A nanobody against a reactive intermediate/imine deaminase

The site poses a problem of mixed chemistry: acidic and basic side chains lie among nonpolar ones, across helices and adjoining loops. A binder has to cover this surface while compensating the polar groups it takes away from water. The target is a reactive intermediate/imine deaminase from the Terrabacteria group, and the binder is a nanobody. All structures and outcomes here are computed predictions, plausible but untested by experiment.

Target sequence: MSAKKTYDGPIAAAGAPYSPVVEANGLVFISGQIPLDPKSRTVVMGDIHEQTKQTLDNLLGALKAAGCGPEDVLKTTIFLTDIGHYGIVNTIYGEVFHTNPPARSAVQVAALPFNVLIEIEAVAVKPD

Starting nanobody: EVQLVESGGGVVQPGRSLRLSCAASGFTLSYHSLHWVRQAPGKGLEWIGYIIRVGYTKYNPSLKSLVTISRDDSTNTLYLQMNSLRAEDTAIYYCAKIGPLASGGNPLETLAYWGKGTLVTVSS

Predicted structure:
């Protein structure tokens, strides 16, 4: 049994009461990623196209911190403030998750932090 | 319109290195999953690897030690670096892009847009 490990992805928690990445027993849990630019630490101000791209980049960065790639992901959950964006999100998401894609939920929520349009969380398995 | 144009093929001696290029137009290369595939004379297609956003790459395990995929976003160009070439690496090399909303059990099943290929011949 592996001890619980926690660490940062591209966006550090900075003292907030959550861990961006949690690993135990070969499983990796990635906190919901939002379209925050990791360099400026500000929300990407673009539309759903730009926000989806940044969110996926942050997700890939968090996976990399855990030694994982997109084909190691078992489950994603996509949170949207407007389910009408599903088609656009699907197209961009599919450029990352195209081979043996993970299980997925996509749901509309009332609001997301910082009034972002999209948040994605994931569960992965360590490749070793 | 999506276009992919391979270049850099030719005749090389065994043991040498070669870098192939794929010029992309009609889309922004860094937003998409881009693949290299080859076909040796008389053989089926062999998937080499892909690159996606943030530069994540994945390779065919049998070719992993031979190849490196990279890209230059400023020129919208995909590269395949091949090292220590052998006669069995003689093939037509293609760059390819996944289709809209394409997915599958293996990468070849996802590819919809192909270049015309560039021939690499490894011989003395």
């Amino acid at each position: 049994m592996s001890a619980k490990k926690t660490y940062d992805g591209p966006i550090a928690a900075a003292g907030a009461p959550y861990s961006p990445v949690v690993e135990a027993n070969g499983l990796v849990f990635i906190s919901g990623q939002i379209p925050l630019d990791p360099k400026s630490r500000t929300v990407v101000m673009g539309d759903i196209h730009e926000q989806t791209k940044q969110t996926l980049d942050n997700l890939l960065g968090a996976l990399k911190a855990a030694g994982c790639g997109p084909e190691d992901v078992l489950k994603t959950t996509i949170f949207l403030t407007d389910i009408g964006h599903y088609g656009i999100v699907n197209t961009i998401y599919g450029e990352v998750f195209h081979t043996n894609p993970p299980a997925r939920s996509a749901v509309q929520v009332a609001a997301l932090p910082f009034n972002v349009l999209i948040e994605i969380e994931a569960v992965a398995v360590k490749p070793d | 319109e999506v276009q992919l144009v391979e270049s850099g093929g030719g005749v090389v001696q065994p043991g040498r290195s070669l870098r192939l290029s794929c010029a992309a137009s009609g889309f922004t290369l860094s937003y998409h999953s881009l693949h290299w595939v080859r076909q040796a004379p008389g053989k089926g297609l062999e998937w080499i690897g892909y690159i996606i956003r943030v530069g994540y790459t994945k390779y065919n395990p049998s070719l992993k030690s031979l190849v490196t995929i990279s890209r230059d976003d400023s020129t919208n160009t995909l590269y395949l670096q091949m090292n220590s070439l052998r006669a069995e690496d003689t093939a037509i090399y293609y760059c390819a892009k996944i289709g809209p909303l394409a997915s599958g059990g293996n990468p070849l099943e996802t590819l919809a847009y192909w270049g015309k290929g560039t021939l690499v011949t490894v011989s003395s």

Numbering is sequential along each chain and follows no antibody scheme. Each variant is made from the running best, initially the starting nanobody, and compared with it.

G105R puts an arginine in CDR3, where the glycine only grazes target Thr99 and Asn100. The predicted result is a probable improvement. The arginine makes equally little contact, while binder Tyr56 gains a hydrogen bond to target Glu71, binder Lys58 loses its salt bridge to that glutamate, and binder Ser33 stops packing against target His98. These shifts do not clearly explain the gain. G105R is carried forward.

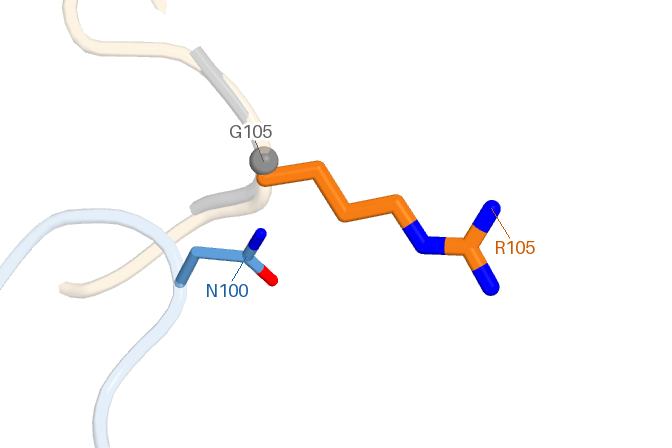
G105R beside target Asn100, with the old side chain in gray, the new one in orange and the target in blue. Dashes in these pictures mark polar contacts in a single prediction; the text goes by what most predictions agree on, which may be fewer bonds.

S33F replaces a CDR1 serine that hydrogen-bonds to target His98 and, through its backbone, to target Glu95. In the modelled complex, this variant binds less favorably than the running best. The ring lies against target Pro70, Val96 and His98, but both hydrogen bonds disappear and nearby contacts rearrange, with binder Ile52 leaving target Val96. The added packing probably cannot repay the lost polar pairing.

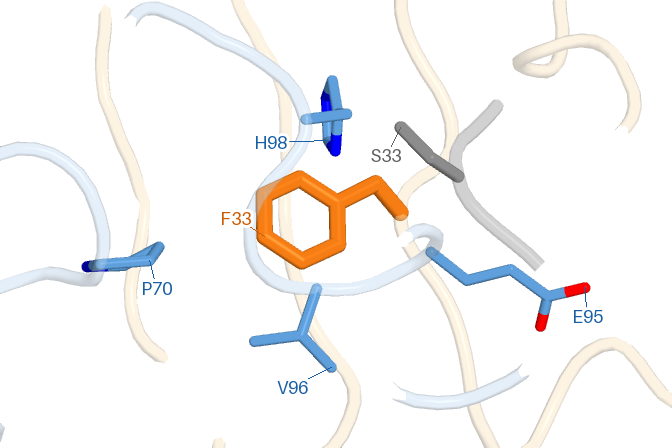
S33F with target Pro70, Glu95, Val96 and His98.

S33G removes the side chain of the same serine, the partner of target Glu95 and His98. The predicted effect on binding is unfavorable. Glycine keeps the backbone bond to Glu95 but loses the bond to His98, which pairs with binder His35 instead. Together with S33F, this suggests that the position suits a small side chain bearing a hydroxyl.

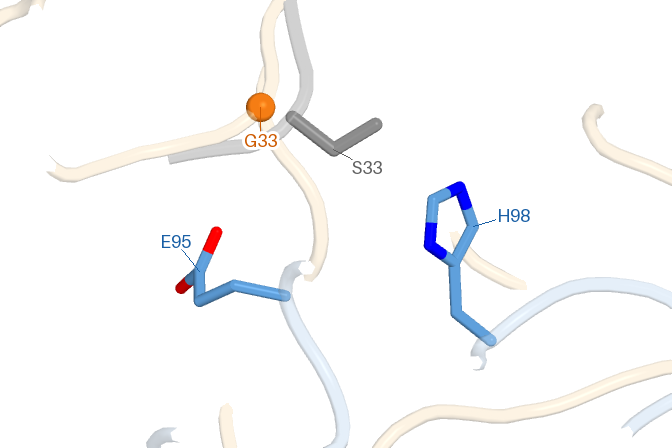
S33G with target Glu95 and His98.

K58G removes a CDR2 lysine side chain that rests against target Glu71. The model expects binding to hold about level. Glycine makes no lasting target contact, while binder Tyr56 settles against Glu71 and binder Ser103 trades packing on target His98 for a hydrogen bond to its backbone. The lysine's contribution seems small or replaceable. The running best keeps Lys58.

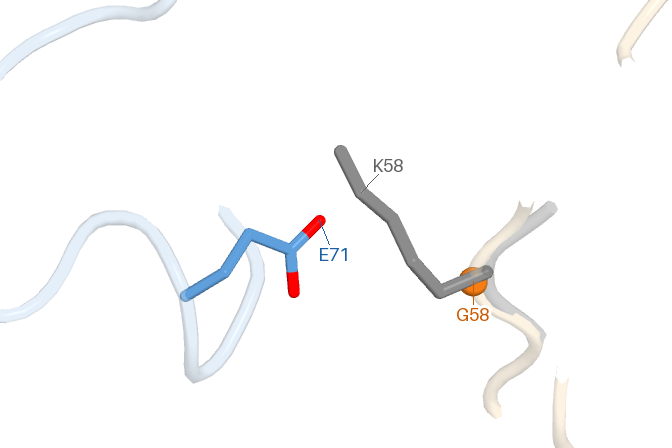
K58G with target Glu71.

I98A shortens a CDR3 isoleucine that lies against target Glu95 and His98. The prediction is a probable impairment, and a large one. The model cannot place the variant reliably, so there are no new contacts to read. A methyl group is likely too small to fill the space the branched side chain occupies.

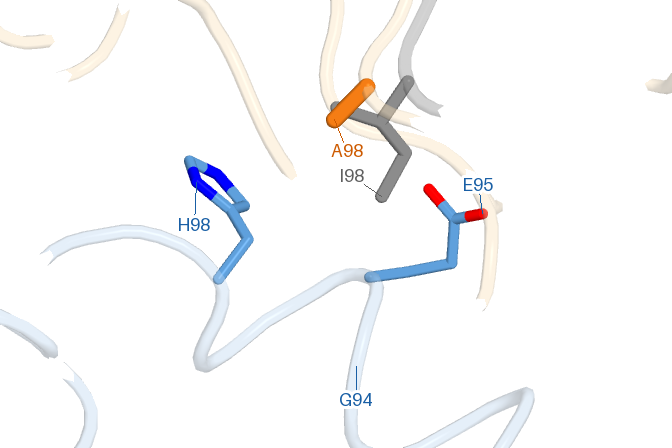
I98A with target Gly94, Glu95 and His98.

N106P changes a CDR3 asparagine that just brushes target Thr99. In the computed comparison, this variant binds far less favorably than the running best. No dependable binding geometry emerges. Losing so light a contact hardly explains this; proline, which restricts the backbone and lacks an amide hydrogen, may distort the loop.

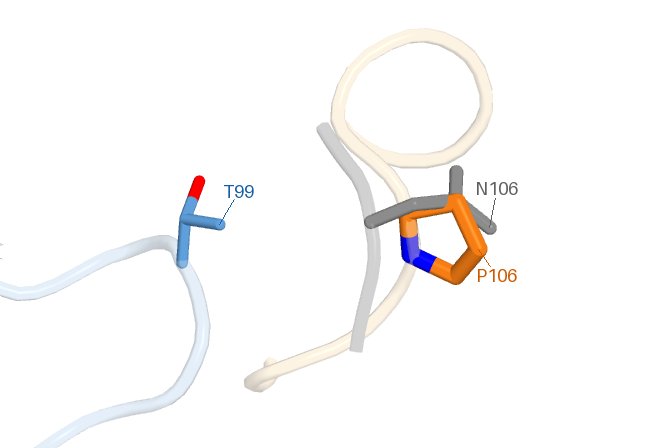
N106P with target Thr99.

I98G strips away the whole side chain that binder Ile98 sets against target Glu95 and His98. The predicted effect on binding is strongly unfavorable. As with alanine, the nanobody's placement is uncertain. Both results point to a need for nonpolar bulk here, and glycine may also loosen the base of CDR3.

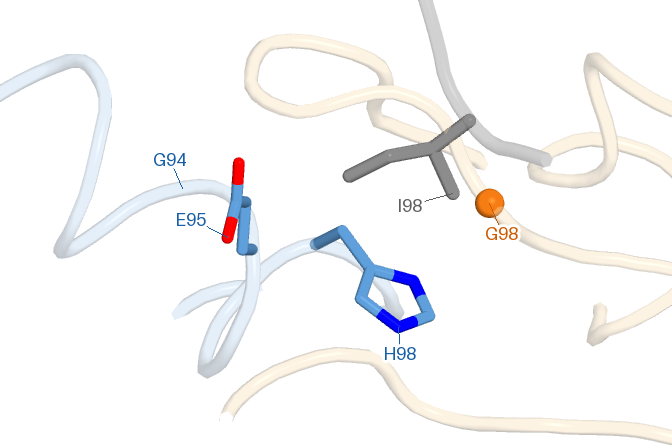
I98G with target Gly94, Glu95 and His98.

I52R substitutes arginine for a CDR2 isoleucine in contact with target Leu60 and Val96. The model expects binding to fall steeply. It offers no trustworthy arrangement of the complex. A long, charged side chain probably fits poorly on this hydrophobic patch, where it would have to shed water for little return.

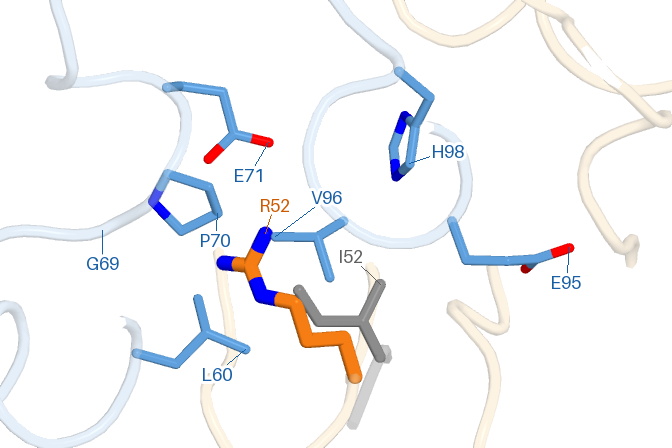
I52R with target Leu60, Gly69, Pro70, Glu71, Glu95, Val96 and His98.

T110K replaces a CDR3 threonine that sits against target His98. A severe impairment is the probable result, according to the model. The bound position is too uncertain to assign contacts. Several binder residues gather around that histidine, so there may be room for a compact threonine but not for lysine's length and charge.

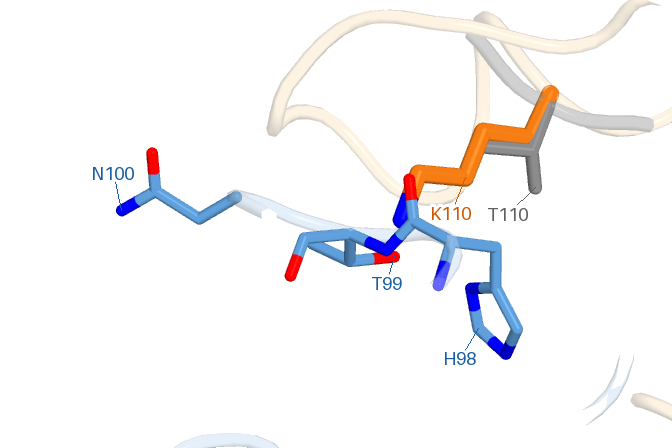
T110K laid onto the earlier design's pose, with target His98, Thr99 and Asn100.

R53E reverses the charge of a CDR2 arginine that forms a salt bridge with target Asp57 and lies along target Lys53. The variant is modelled to bind far less favorably than the running best. It finds no convincing seat on the target. Glutamate cannot keep the salt bridge and would probably repel Asp57, a cost the nearby target lysine apparently does not offset.

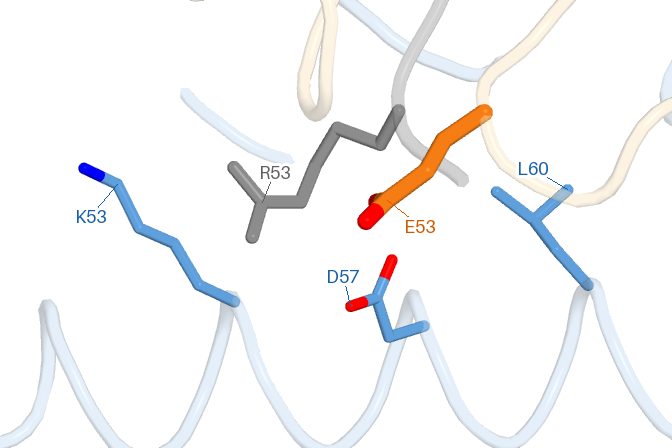
R53E with target Lys53, Asp57 and Leu60.

V54L lengthens a CDR2 valine that touches target Asp57 and Leu60. The predicted effect on binding is favorable. Leucine keeps only the contact with Asp57; elsewhere, binder Ser33 regains its packing against target His98 and binder Tyr56 loses its hydrogen bond to target Glu71. The larger side chain may subtly reseat the loops, but the contacts give no clear reason. V54L joins G105R in the running best.

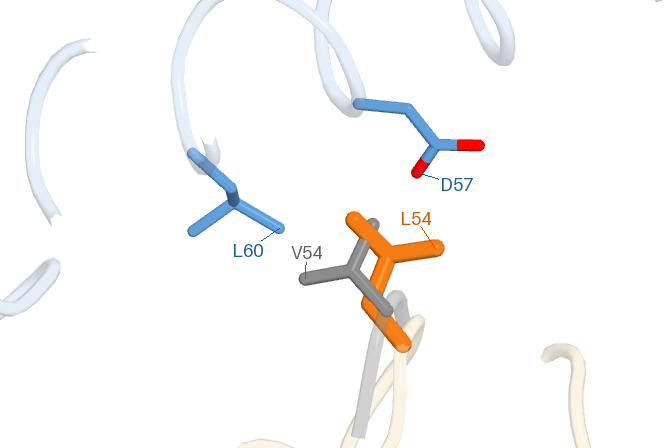
V54L with target Asp57 and Leu60.

Y50F takes the hydroxyl from a CDR2 tyrosine that hydrogen-bonds to target Glu71 and packs against both it and target His98. The model expects binding to fall. Phenylalanine stays on His98 but loses all contact with Glu71. Since only the hydroxyl differs, its bond to the carboxylate is the likely source of tyrosine's advantage.

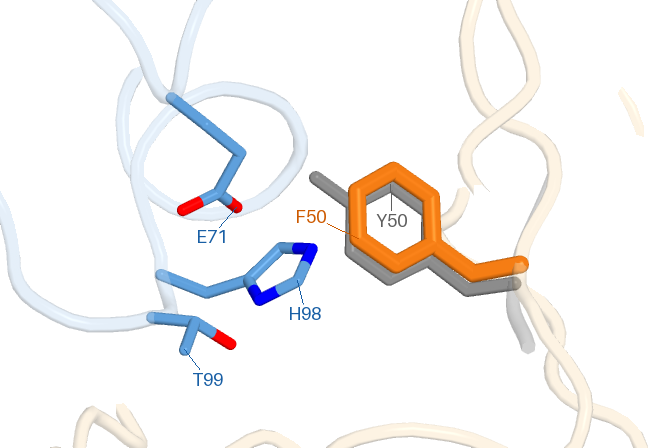
Y50F with target Glu71, His98 and Thr99.

R53P puts proline in place of binder Arg53, which pairs with target Asp57 and leans on target Lys53. The prediction is a probable, and major, impairment. No reliable complex results. Proline may bend CDR2, but it shares with glutamate the loss of arginine's reach and positive charge, the simplest explanation for both outcomes.

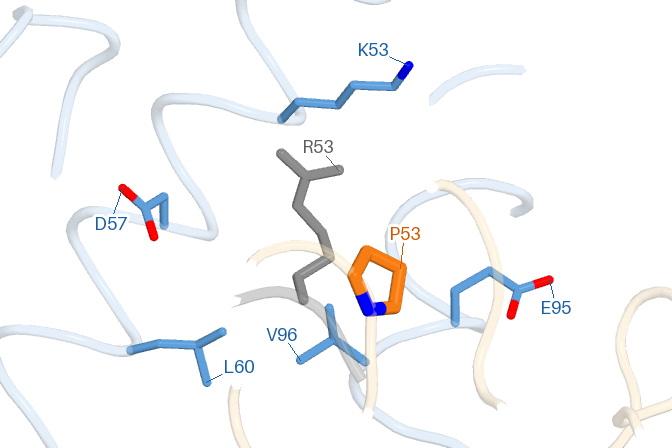
R53P with target Lys53, Asp57, Leu60, Glu95 and Val96.

Y31D replaces a CDR1 tyrosine that, in the running best, only skims target Lys53 and Glu95. In the modelled complex, this variant binds far more favorably than the running best. Aspartate forms a salt bridge with target Lys53, and packing appears between binder Arg53 and target Val96 and between binder Ser103 and target Pro101. Exchanging a loosely engaged ring for a complementary charge probably drives the gain. Y31D is carried forward.

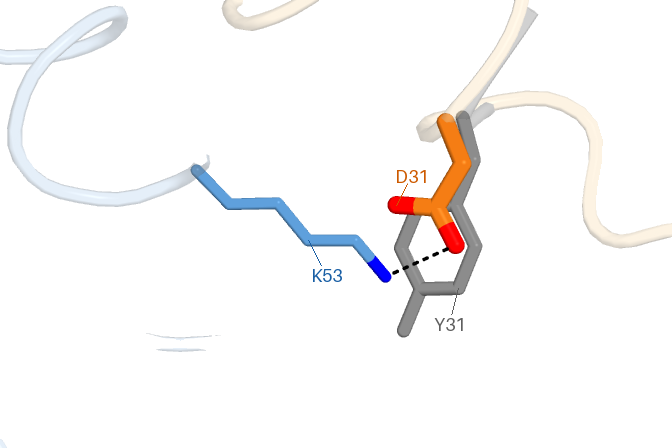
Y31D with target Lys53.

Y56K swaps in lysine for a CDR2 tyrosine that covers target Gly69 and Pro70. The computed effect on binding is strongly unfavorable. The lysine lies against target Leu60 instead, with its charge close to target Lys64, and binder Ser103 loses contact with target Pro101. Repulsion between the lysines likely compounds the loss of a flat ring against glycine and proline.

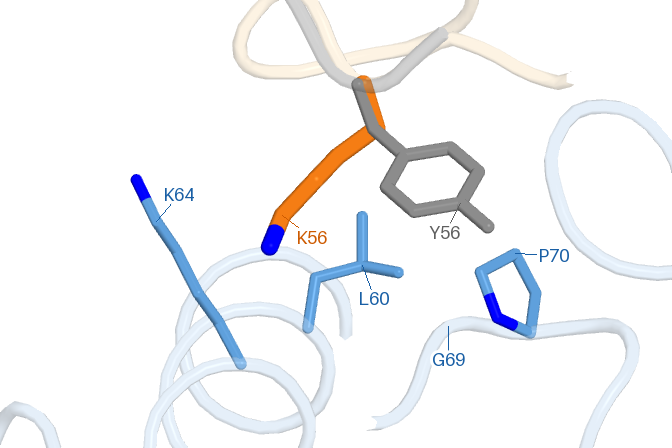
Y56K with target Leu60, Lys64, Gly69 and Pro70.

The best design overall is Y31D+V54L+G105R. It is predicted to bind far better than the starting nanobody, and its interface is modelled with confidence.

Final nanobody: EVQLVESGGGVVQPGRSLRLSCAASGFTLSDHSLHWVRQAPGKGLEWIGYIIRLGYTKYNPSLKSLVTISRDDSTNTLYLQMNSLRAEDTAIYYCAKIGPLASGRNPLETLAYWGKGTLVTVSS

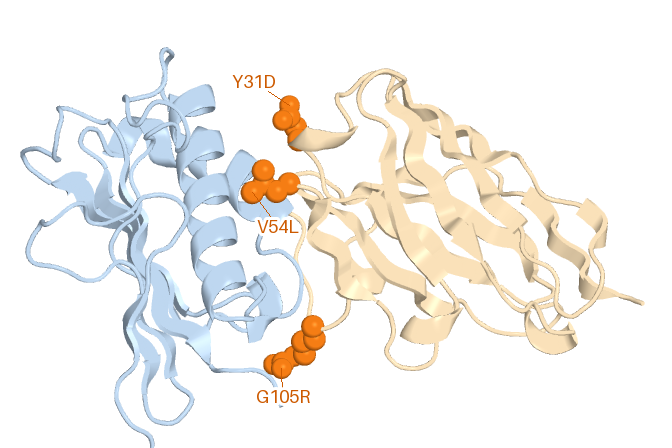
The whole final complex, with the target in pale blue, the binder in pale orange and the side chains of Y31D+V54L+G105R as orange spheres.

On this target, the predictions favor matched charges along one helix: an acid at binder position 31 for target Lys53, and arginine at binder position 53 for target Asp57. They favor branched, nonpolar bulk at binder Ile52, over target Leu60 and Val96, and at binder Ile98, against target Glu95 and His98. Around that histidine, the binder's compact Ser33 and Thr110 are preferred. Tyrosine suits binder position 50, where its hydroxyl reaches target Glu71, and position 56, where it covers target Gly69 and Pro70. The binder's Leu54 and Arg105 are favored for less evident reasons, while its Lys58 appears dispensable.

The predictions argue against shrinking binder Ile98, removing the hydroxyls at binder positions 33 and 50, or placing long, positive side chains at positions 52, 56 and 110. They also disfavor an acid facing target Asp57, and proline at binder positions 53 and 106.